The target was a putative acetyltransferase from Actinomycetes, and the sequence may represent one domain of it.

Target sequence: MGLVSYDERYWGGGFGTEALRMWTTYLFSRTDALRLDFATYSGNPGMITPGRRLGFVEEGRFRRARRWSGGVHDAVVYGALREEWDQMNH

Starting minibinder: MDIKELLEKFEKIRERIRKHPSPFGGSSFSVTDGDGEPIEYTSKDMFEAIKDVLKEEIEEEEQ

Predicted starting complex, target first:
């Protein structure tokens, strides 16, 4: 039996999106940061999907640069700008 | 989602990750103000910060 690498029933329902929303708001409220980026592997929809829902934009991709869970993925970077975050009524 | 319910989930995050692998694994965060070197954070940093914020909000509501 393969291992569950992501359980949408448990982590879905908006938890990831809410966590990323609170984190981004926290960082912008506690720092002078102009932007927040997250880096992850391309096979991680559990992080990428929440990021895209919140308006993060793919800033970069290095093909086959990440080894994870027995596979090789792209390394991807998504970013949010402070000025855009404020406009999106988060 | 109720703030107390959300805090409970974050307080048990380590045990939840053991039972239900998190999509935050293999991810990192970076902030910059354009002047210096970026500041990097982990998902653990995120979870701890969110727990603190939620605790503060609950305490303020109970005053």
């Amino acid at each position: 039996m393969g291992l569950v690498s992501y359980d949408e029933r448990y982590w879905g329902g908006g938890f990831g999106t809410e966590a990323l929303r609170m984190w981004t708001t926290y960082l912008f409220s506690r720092t002078d940061a102009l932007r927040l980026d997250f880096a992850t592997y391309s096979g991680n929809p559990g992080m990428i999907t929440p990021g895209r829902r919140l308006g993060f934009v793919e800033e970069g991709r290095f093909r086959r640069a990440r080894r994870w869970s027995g596979g090789v993925h792209d390394a991807v970077v998504y970013g949010a700008l402070r000025e855009e975050w404020d406009q999106m009524n988060h | 989602m109720d703030i107390k319910e959300l805090l409970e989930k974050f307080e048990k995050i380590r045990e939840r990750i053991r039972k239900h692998p998190s999509p935050f694994g293999g991810s990192s965060f970076s902030v910059t103000d354009g002047d210096g070197e970026p500041i990097e954070y982990t998902s653990k940093d995120m979870f701890e910060a969110i727990k603190d914020v939620l605790k503060e909000e609950i305490e303020e509501e109970e005053q």

All structures and binding changes described here were computed, and none was measured.

The first design carried the binder mutations Ser27Met/Leu54Arg, which, according to the model, likely diminished binding greatly. In the parent, the loop residue Ser27 hydrogen-bonded to target Thr40 and lay against Met47, while Leu54, in the second helix, touched target Met22. The variant could not be placed reliably. A longer side chain at 27 or a charge beside a methionine may have been responsible.

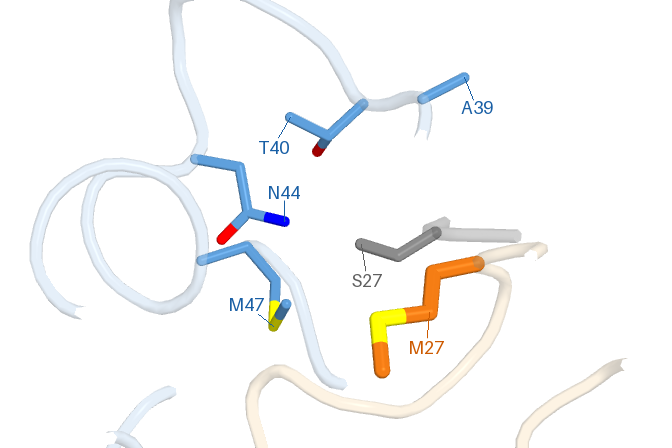
Ser27Met near target Ala39, Thr40, Asn44 and Met47, with the old side chain gray, the new one orange and target residues blue. Only one of the repeated predictions is pictured each time, with dashes for its possible hydrogen bonds; the text follows the consensus of the predictions, so the two can differ.

The predicted effect of Val31Trp/Ile50Met was much weaker binding. Val31, in the binder's first strand, had fitted among target Leu27, Ala33 and Leu36, and Ile50, in the second helix, had covered target Ala19 and Met22. No dependable complex emerged, although an indole ring could plausibly overfill a site occupied by valine.

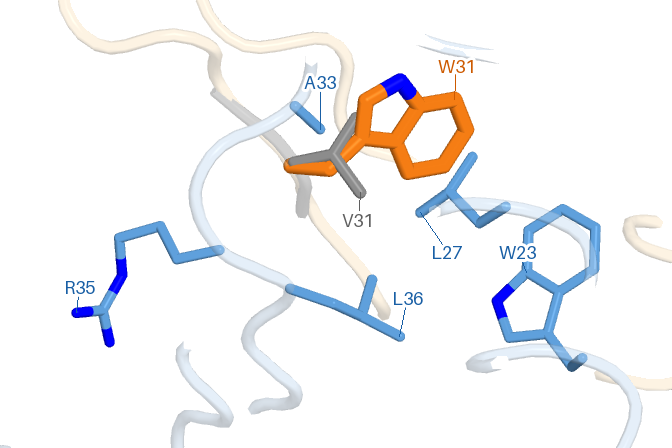
Val31Trp near target Trp23, Leu27, Ala33 and Leu36.

Ile13Lys/Ser27Ala/Ser30Leu was a probable impairment. Ile13, in the first helix, had rested against target Trp11 and Phe15, and the backbone of binder Ser30 had paired with target Asp37. Ala27 lacked the hydroxyl that could bond to target Thr40, but the variant's placement was too uncertain to assign a cause.

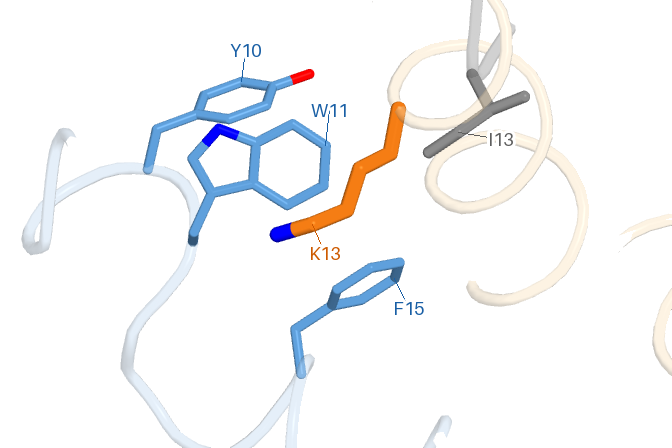
Ile13Lys, overlaid on the parent's pose, near target Tyr10, Trp11 and Phe15.

After Pro23Glu/Val31Arg/Leu54Gln, the binder was predicted to show a large loss in affinity relative to the parent. The loop residue Pro23 had contacted target Tyr6, Trp11 and Gly46, with a backbone hydrogen bond to Asn44. Each mutation put a charged or polar group in place of a nonpolar contact, which may explain why no convincing complex formed. The starting design remained the parent.

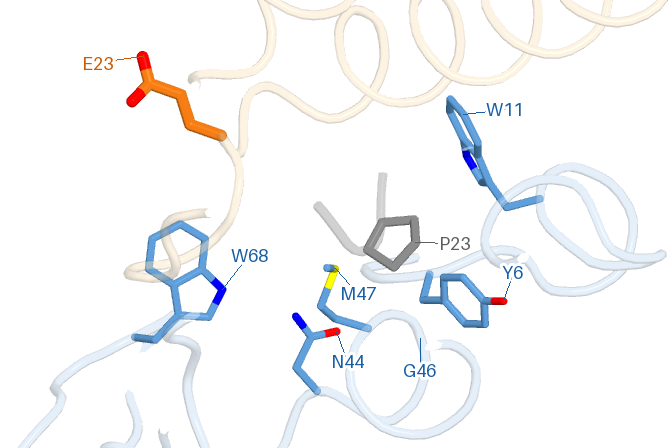
Pro23Glu, overlaid on the parent's pose, near target Tyr6, Trp11, Asn44 and Gly46.

With Ser27Val/Ser28Thr/Ser30Thr, binding was expected to improve. Val27 gave up the hydrogen bond to target Thr40 but reached Phe38 as well as Met47. Thr28 and Thr30 preserved the backbone pairing with target Ala39 and Asp37. Because β-branched residues favor extended conformations, the set may have steadied the binder strand while adding nonpolar contact. This design became the parent.

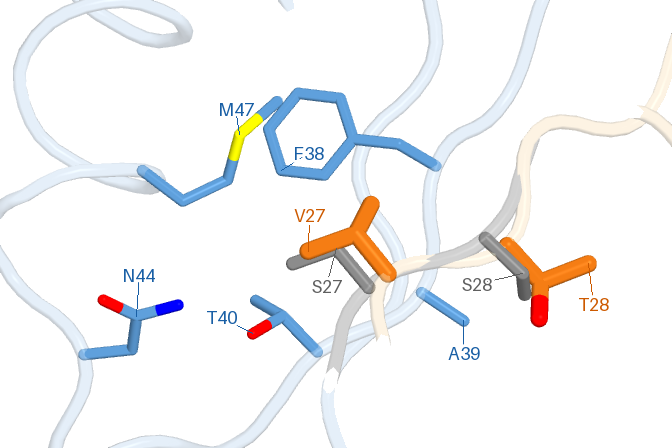
Ser27Val and Ser28Thr near target Phe38, Ala39, Thr40 and Met47.

The model indicated that Leu6Phe/Ile50Leu likely diminished binding. In the first helix, Phe6 left target Phe15 for Glu18, Ala19 and Met22. Leu50 kept target Met22 and Trp23 but lost Ala19, and binder Phe10 lost its contacts with target Ala19 and Met22. The added ring may have competed with Phe10 for the same surface.

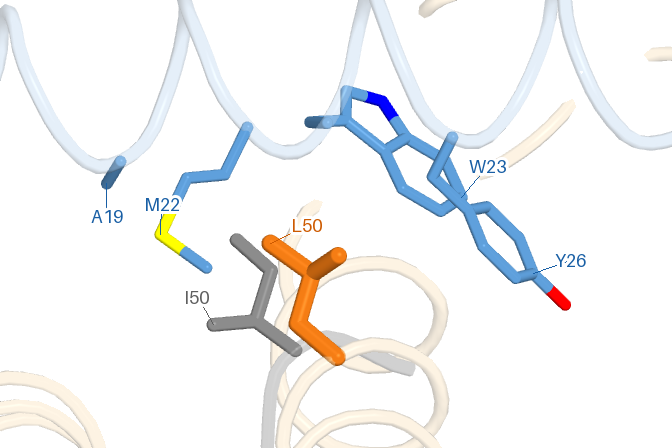
Ile50Leu near target Ala19, Met22, Trp23 and Tyr26.

The computed effect of Met1Ile/Phe29Leu/Phe47Ile was far weaker binding. In the parent, the terminal Met1 touched target Phe15, and Phe47, in the second helix, touched target Trp11. Phe29, in the first strand, sat among target Trp23, Leu36, Phe38 and Met47. Leucine may have underfilled that hydrophobic pocket, but the variant's position was unresolved and the mutations could not be separated.

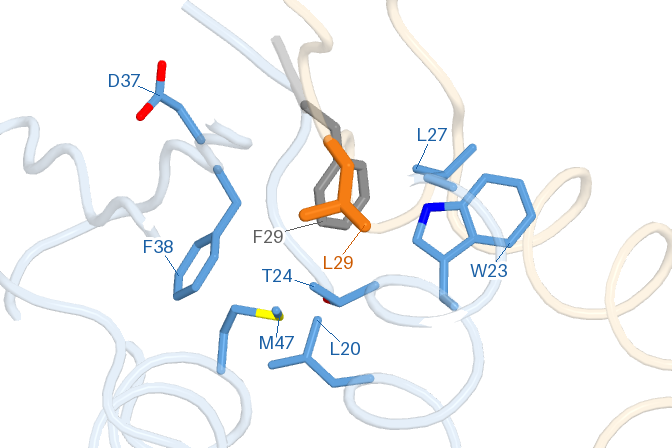
Phe29Leu near target Leu20, Trp23, Phe38 and Met47.

Phe10Val/Gly25Ser was a probable improvement. Val10, in the first helix, retained target Phe15 and gave up Ala19 and Met22, while the loop residue Ser25 met target Trp68 where glycine had made no lasting contact. Binder Phe47 gained target Phe15, and binder Val53 and Leu54 gained target Met22, suggesting that removal of the ring let the second helix settle closer. Both mutations were carried forward.

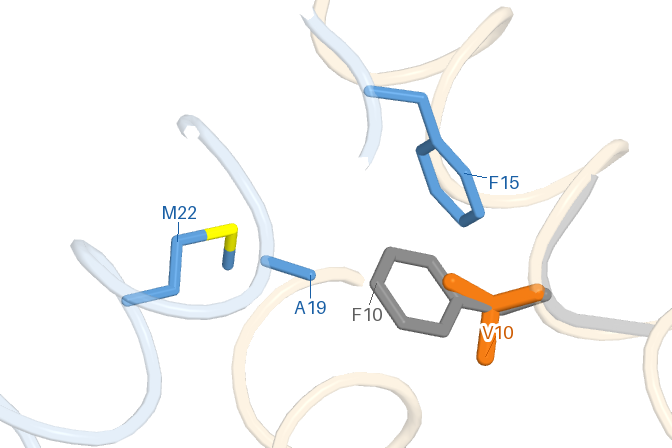
Phe10Val near target Phe15, Ala19 and Met22.

After Val27Ile/Gly34Asp/Tyr41Val, the binder was expected to lose much affinity relative to the parent. Ile27 kept target Met47 but lost Phe38. Asp34 replaced a loop glycine that had only grazed target Leu34, and brought a negative charge close to target Asp32. In the binder's second strand, Val41 still reached target Trp23 but not Leu27. Repulsion and poorer nonpolar coverage could both have contributed.

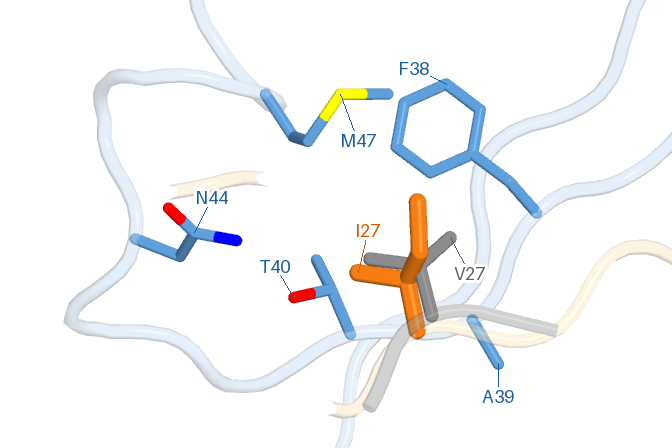
Val27Ile near target Phe38, Ala39, Thr40 and Met47.

With Lys9Arg/Ile13Glu/Ile50Leu, binding was predicted to improve. In the first helix, Arg9 kept target Phe15 but lost the lysine's hydrogen bonds to Tyr10, and Glu13 shifted from target Tyr10 and Trp11 to Phe15. Leu50 covered target Ala19 and Met22 as isoleucine had, and binder Leu6 gained target Met22. Arg9 and Glu13, a helical turn apart, could form a stabilizing salt bridge, although the contacts alone did not explain the gain. This design became the parent.

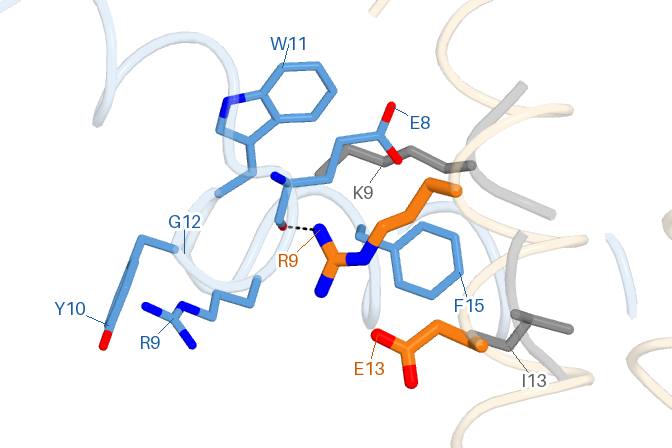
Lys9Arg and Ile13Glu near target Tyr10, Trp11 and Phe15.

According to the model, Val10Met/Lys12Asn likely diminished binding severely. Met10 extended beyond target Phe15 to Ala19, while position 12 stayed clear of the target. The contacts did not account for the loss. A longer residue at 10 may have crowded the binder's helices, or asparagine, a poor helix former, may have weakened the first.

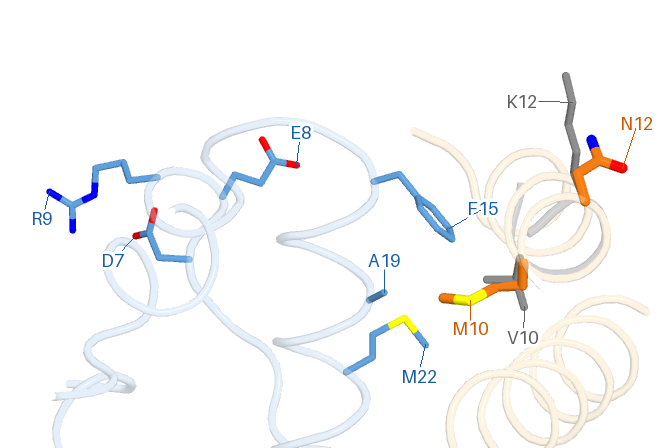
Val10Met and Lys12Asn near target Glu8, Arg9, Phe15 and Ala19.

The predicted effect of Leu6Phe/Val31Ile/Glu37Leu was that binding became neither stronger nor weaker. Phe6 kept target Phe15, Glu18 and Met22 and added Ala19, so the ring appeared tolerable now that binder position 10 was small. Ile31 kept target Ala33 and exchanged Leu27 for Thr31 and Leu36, while loop position 37 remained off the interface. The loss of binder Thr32's pairing with target Arg35 may have offset any gains, and the parent was retained.

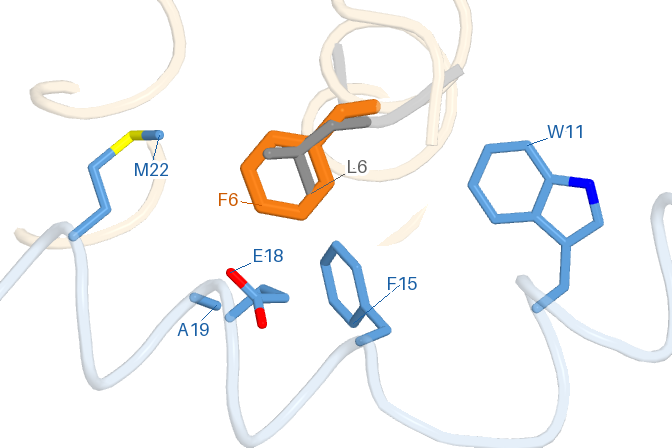
Leu6Phe near target Phe15, Glu18, Ala19 and Met22.

Leu6Asn/Lys12Val/Pro23Ala was a probable impairment. Asn6 only brushed target Phe15 and Met22, which leucine had covered along with Glu18. Val12 stayed away from the target, and Ala23 preserved the proline's contacts with target Asn44 and Gly46. The short, polar residue at 6 was the most evident liability, although the loop may also have lost rigidity.

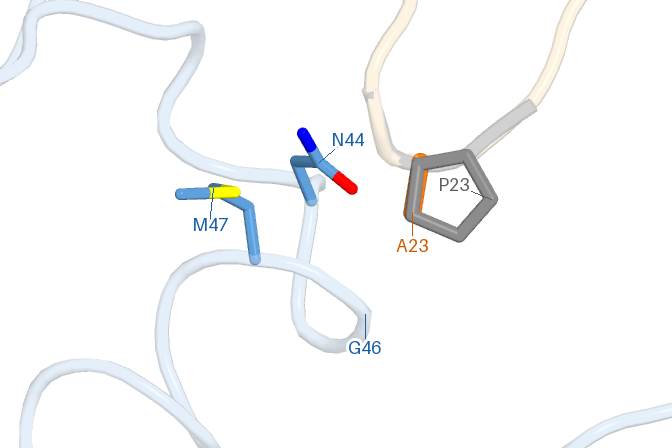
Pro23Ala near target Asn44, Gly46 and Met47.

After Lys12Arg/Phe24Leu/Tyr41Glu, the binder was predicted to fall far below the parent in affinity. The loop residue Phe24 had lain against target Phe15, Gly16 and Met47, whereas Leu24 sat by target Tyr41, Trp68 and His73. Binder Glu41 lost the tyrosine's contacts with target Trp23 and Leu27, and Arg12 contributed none. Two aromatic anchors had thus been removed together.

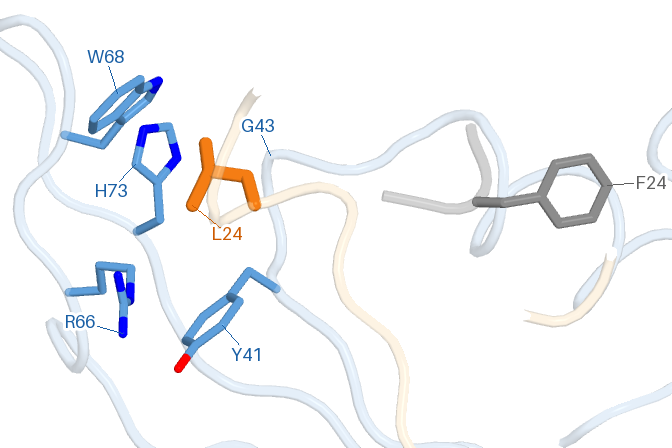
Phe24Leu, with the parent overlaid on the new pose, near target Tyr41, Trp68 and His73.

With Leu6His/Glu8Gln/Lys12Ile, binding was expected to be compromised. His6 kept target Phe15 and Glu18 but lost Met22, and binder positions 8 and 12 made no persistent contact before or after. Together with the Asn6 design, this suggested that position 6 was best kept hydrophobic.

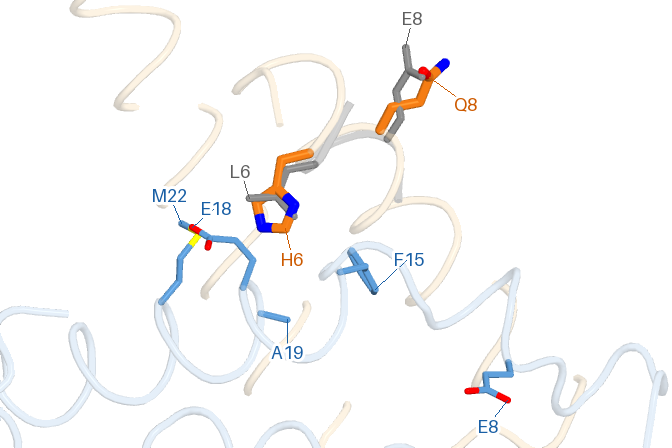
Leu6His and Glu8Gln near target Glu8, Phe15, Glu18 and Met22.

By the model's account, Val10Ala/Phe24Ile likely diminished binding greatly. Ala10 scarcely reached target Phe15, which binder Glu13 also lost. Like Leu24 before it, Ile24 left the phenylalanine's site for target Tyr41, Trp68 and His73, and binder Pro23 moved from target Asn44 and Gly46 to Arg66 and Trp68. The repeated displacement suggested that the aromatic ring held this loop in place.

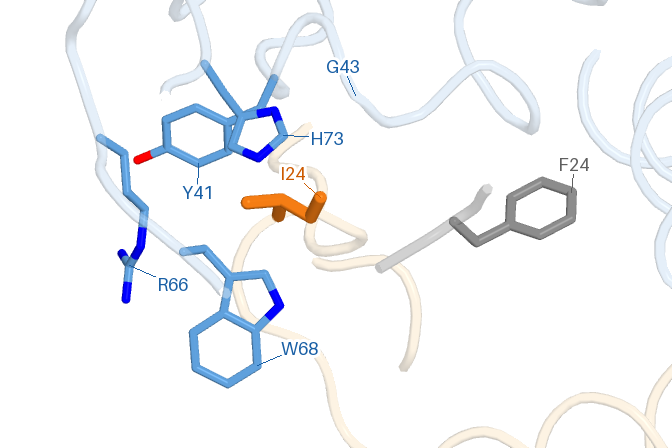
Phe24Ile, with the parent overlaid on the new pose, near target Tyr41, Gly43, Trp68 and His73.

The modelled effect of Pro23Ala/Phe29Leu/Thr30Pro was much weaker binding. The binder shifted, Leu29 merely skimmed target Arg35, Leu36 and Asp37, and Pro30 lost the pairing with target Asp37. Proline has no amide hydrogen to donate and probably disrupted the shared sheet. Ala23 also lost its contacts, perhaps as a consequence, since it had kept them in an earlier design.

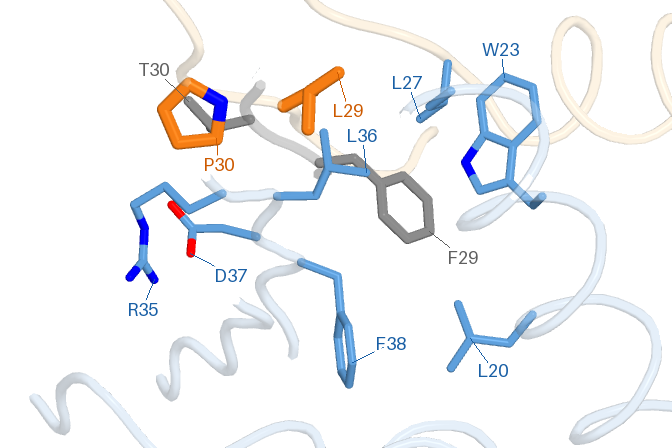
Phe29Leu and Thr30Pro near target Trp23, Leu36, Asp37 and Phe38.

Glu13Asp/His20Gly/Asp33Glu was a probable impairment, and a large one. Asp13 still touched target Phe15, and loop position 20 stayed off the target. In the loop after the first strand, Asp33 had made only glancing contact, whereas Glu33 bonded to the backbone of target Asp32 and approached its like charge. Binder Thr32 lost its pairing with target Leu34 and Arg35, suggesting that the strand end had been pulled away.

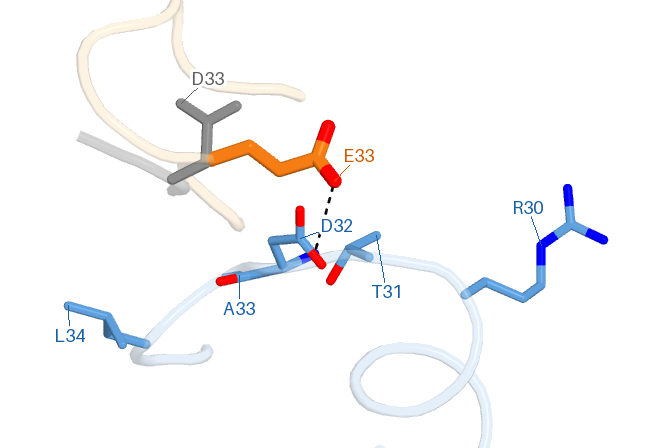
Asp33Glu near target Thr31, Asp32, Ala33 and Leu34.

After Glu5His/Val27Ala, the binder was expected to show a loss in affinity relative to the parent. Position 5, in the first helix, did not engage the target either way. Ala27 lost target Phe38 and only grazed Ala39 and Met47, and binder Phe29 lost target Leu36. A methyl group appeared too small for the site that valine had filled.

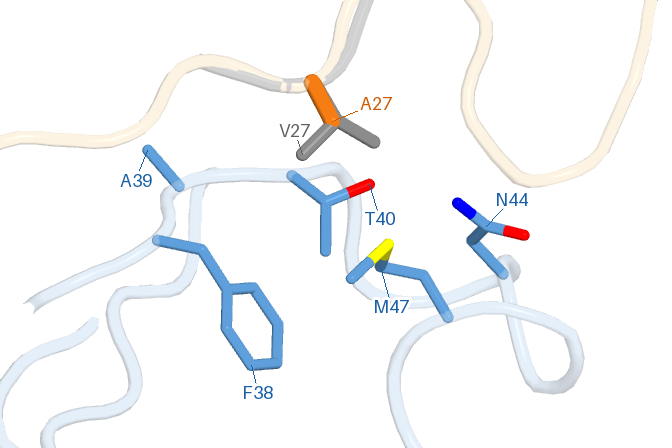
Val27Ala near target Phe38, Ala39, Thr40 and Met47.

The best design overall combined Ser27Val/Ser28Thr/Ser30Thr, Phe10Val/Gly25Ser and Lys9Arg/Ile13Glu/Ile50Leu. It was predicted to bind far better than the starting design, through a confidently modelled interface.

Final sequence: MDIKELLERVEKERERIRKHPSPFSGVTFTVTDGDGEPIEYTSKDMFEALKDVLKEEIEEEEQ

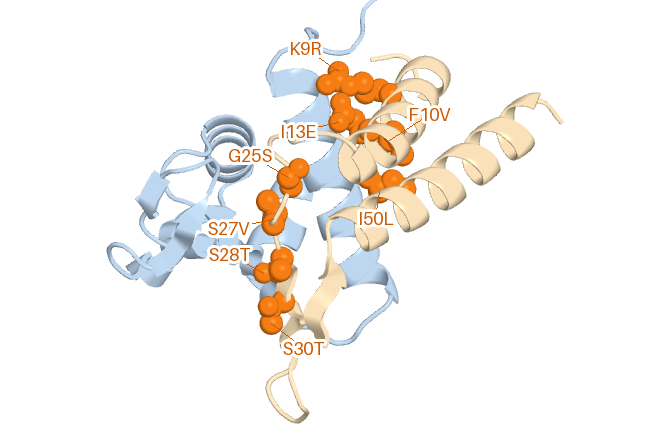
The final complex, with the target pale blue, the binder pale orange and side chains differing from the start shown as orange spheres.

Since mutations were always made in groups, preferences at single positions remained inferences. The predictions favored an unbroken binder strand, with threonines at 28, 30 and 32 pairing through their backbones with target Ala39, Asp37, Arg35 and Leu34. Along it, they favored phenylalanine at 29 against target Trp23, Leu36, Phe38 and Met47, and valine or isoleucine at 31 beside target Ala33. The preceding loop did best with Pro23, Phe24 against target Phe15, Gly16 and Met47, Ser25 beside target Trp68, and Val27 against target Phe38 and Met47.

The target's helical face around Phe15, Ala19, Met22, Trp23 and Tyr26 was best covered by nonpolar side chains: binder Leu6, a compact Val10, Tyr41 and the second-helix residues Met46, Phe47, Ala49, Leu50, Val53 and Leu54. Binder Arg9 and Glu13 also lay against target Phe15. The predictions disfavored designs that removed the aromatic rings at binder positions 24, 29 or 41, put a polar residue at 6, replaced Val10 or Val27 with larger or smaller residues, placed tryptophan or arginine at 31, introduced proline into the paired strand, or brought an acidic side chain closer to target Asp32.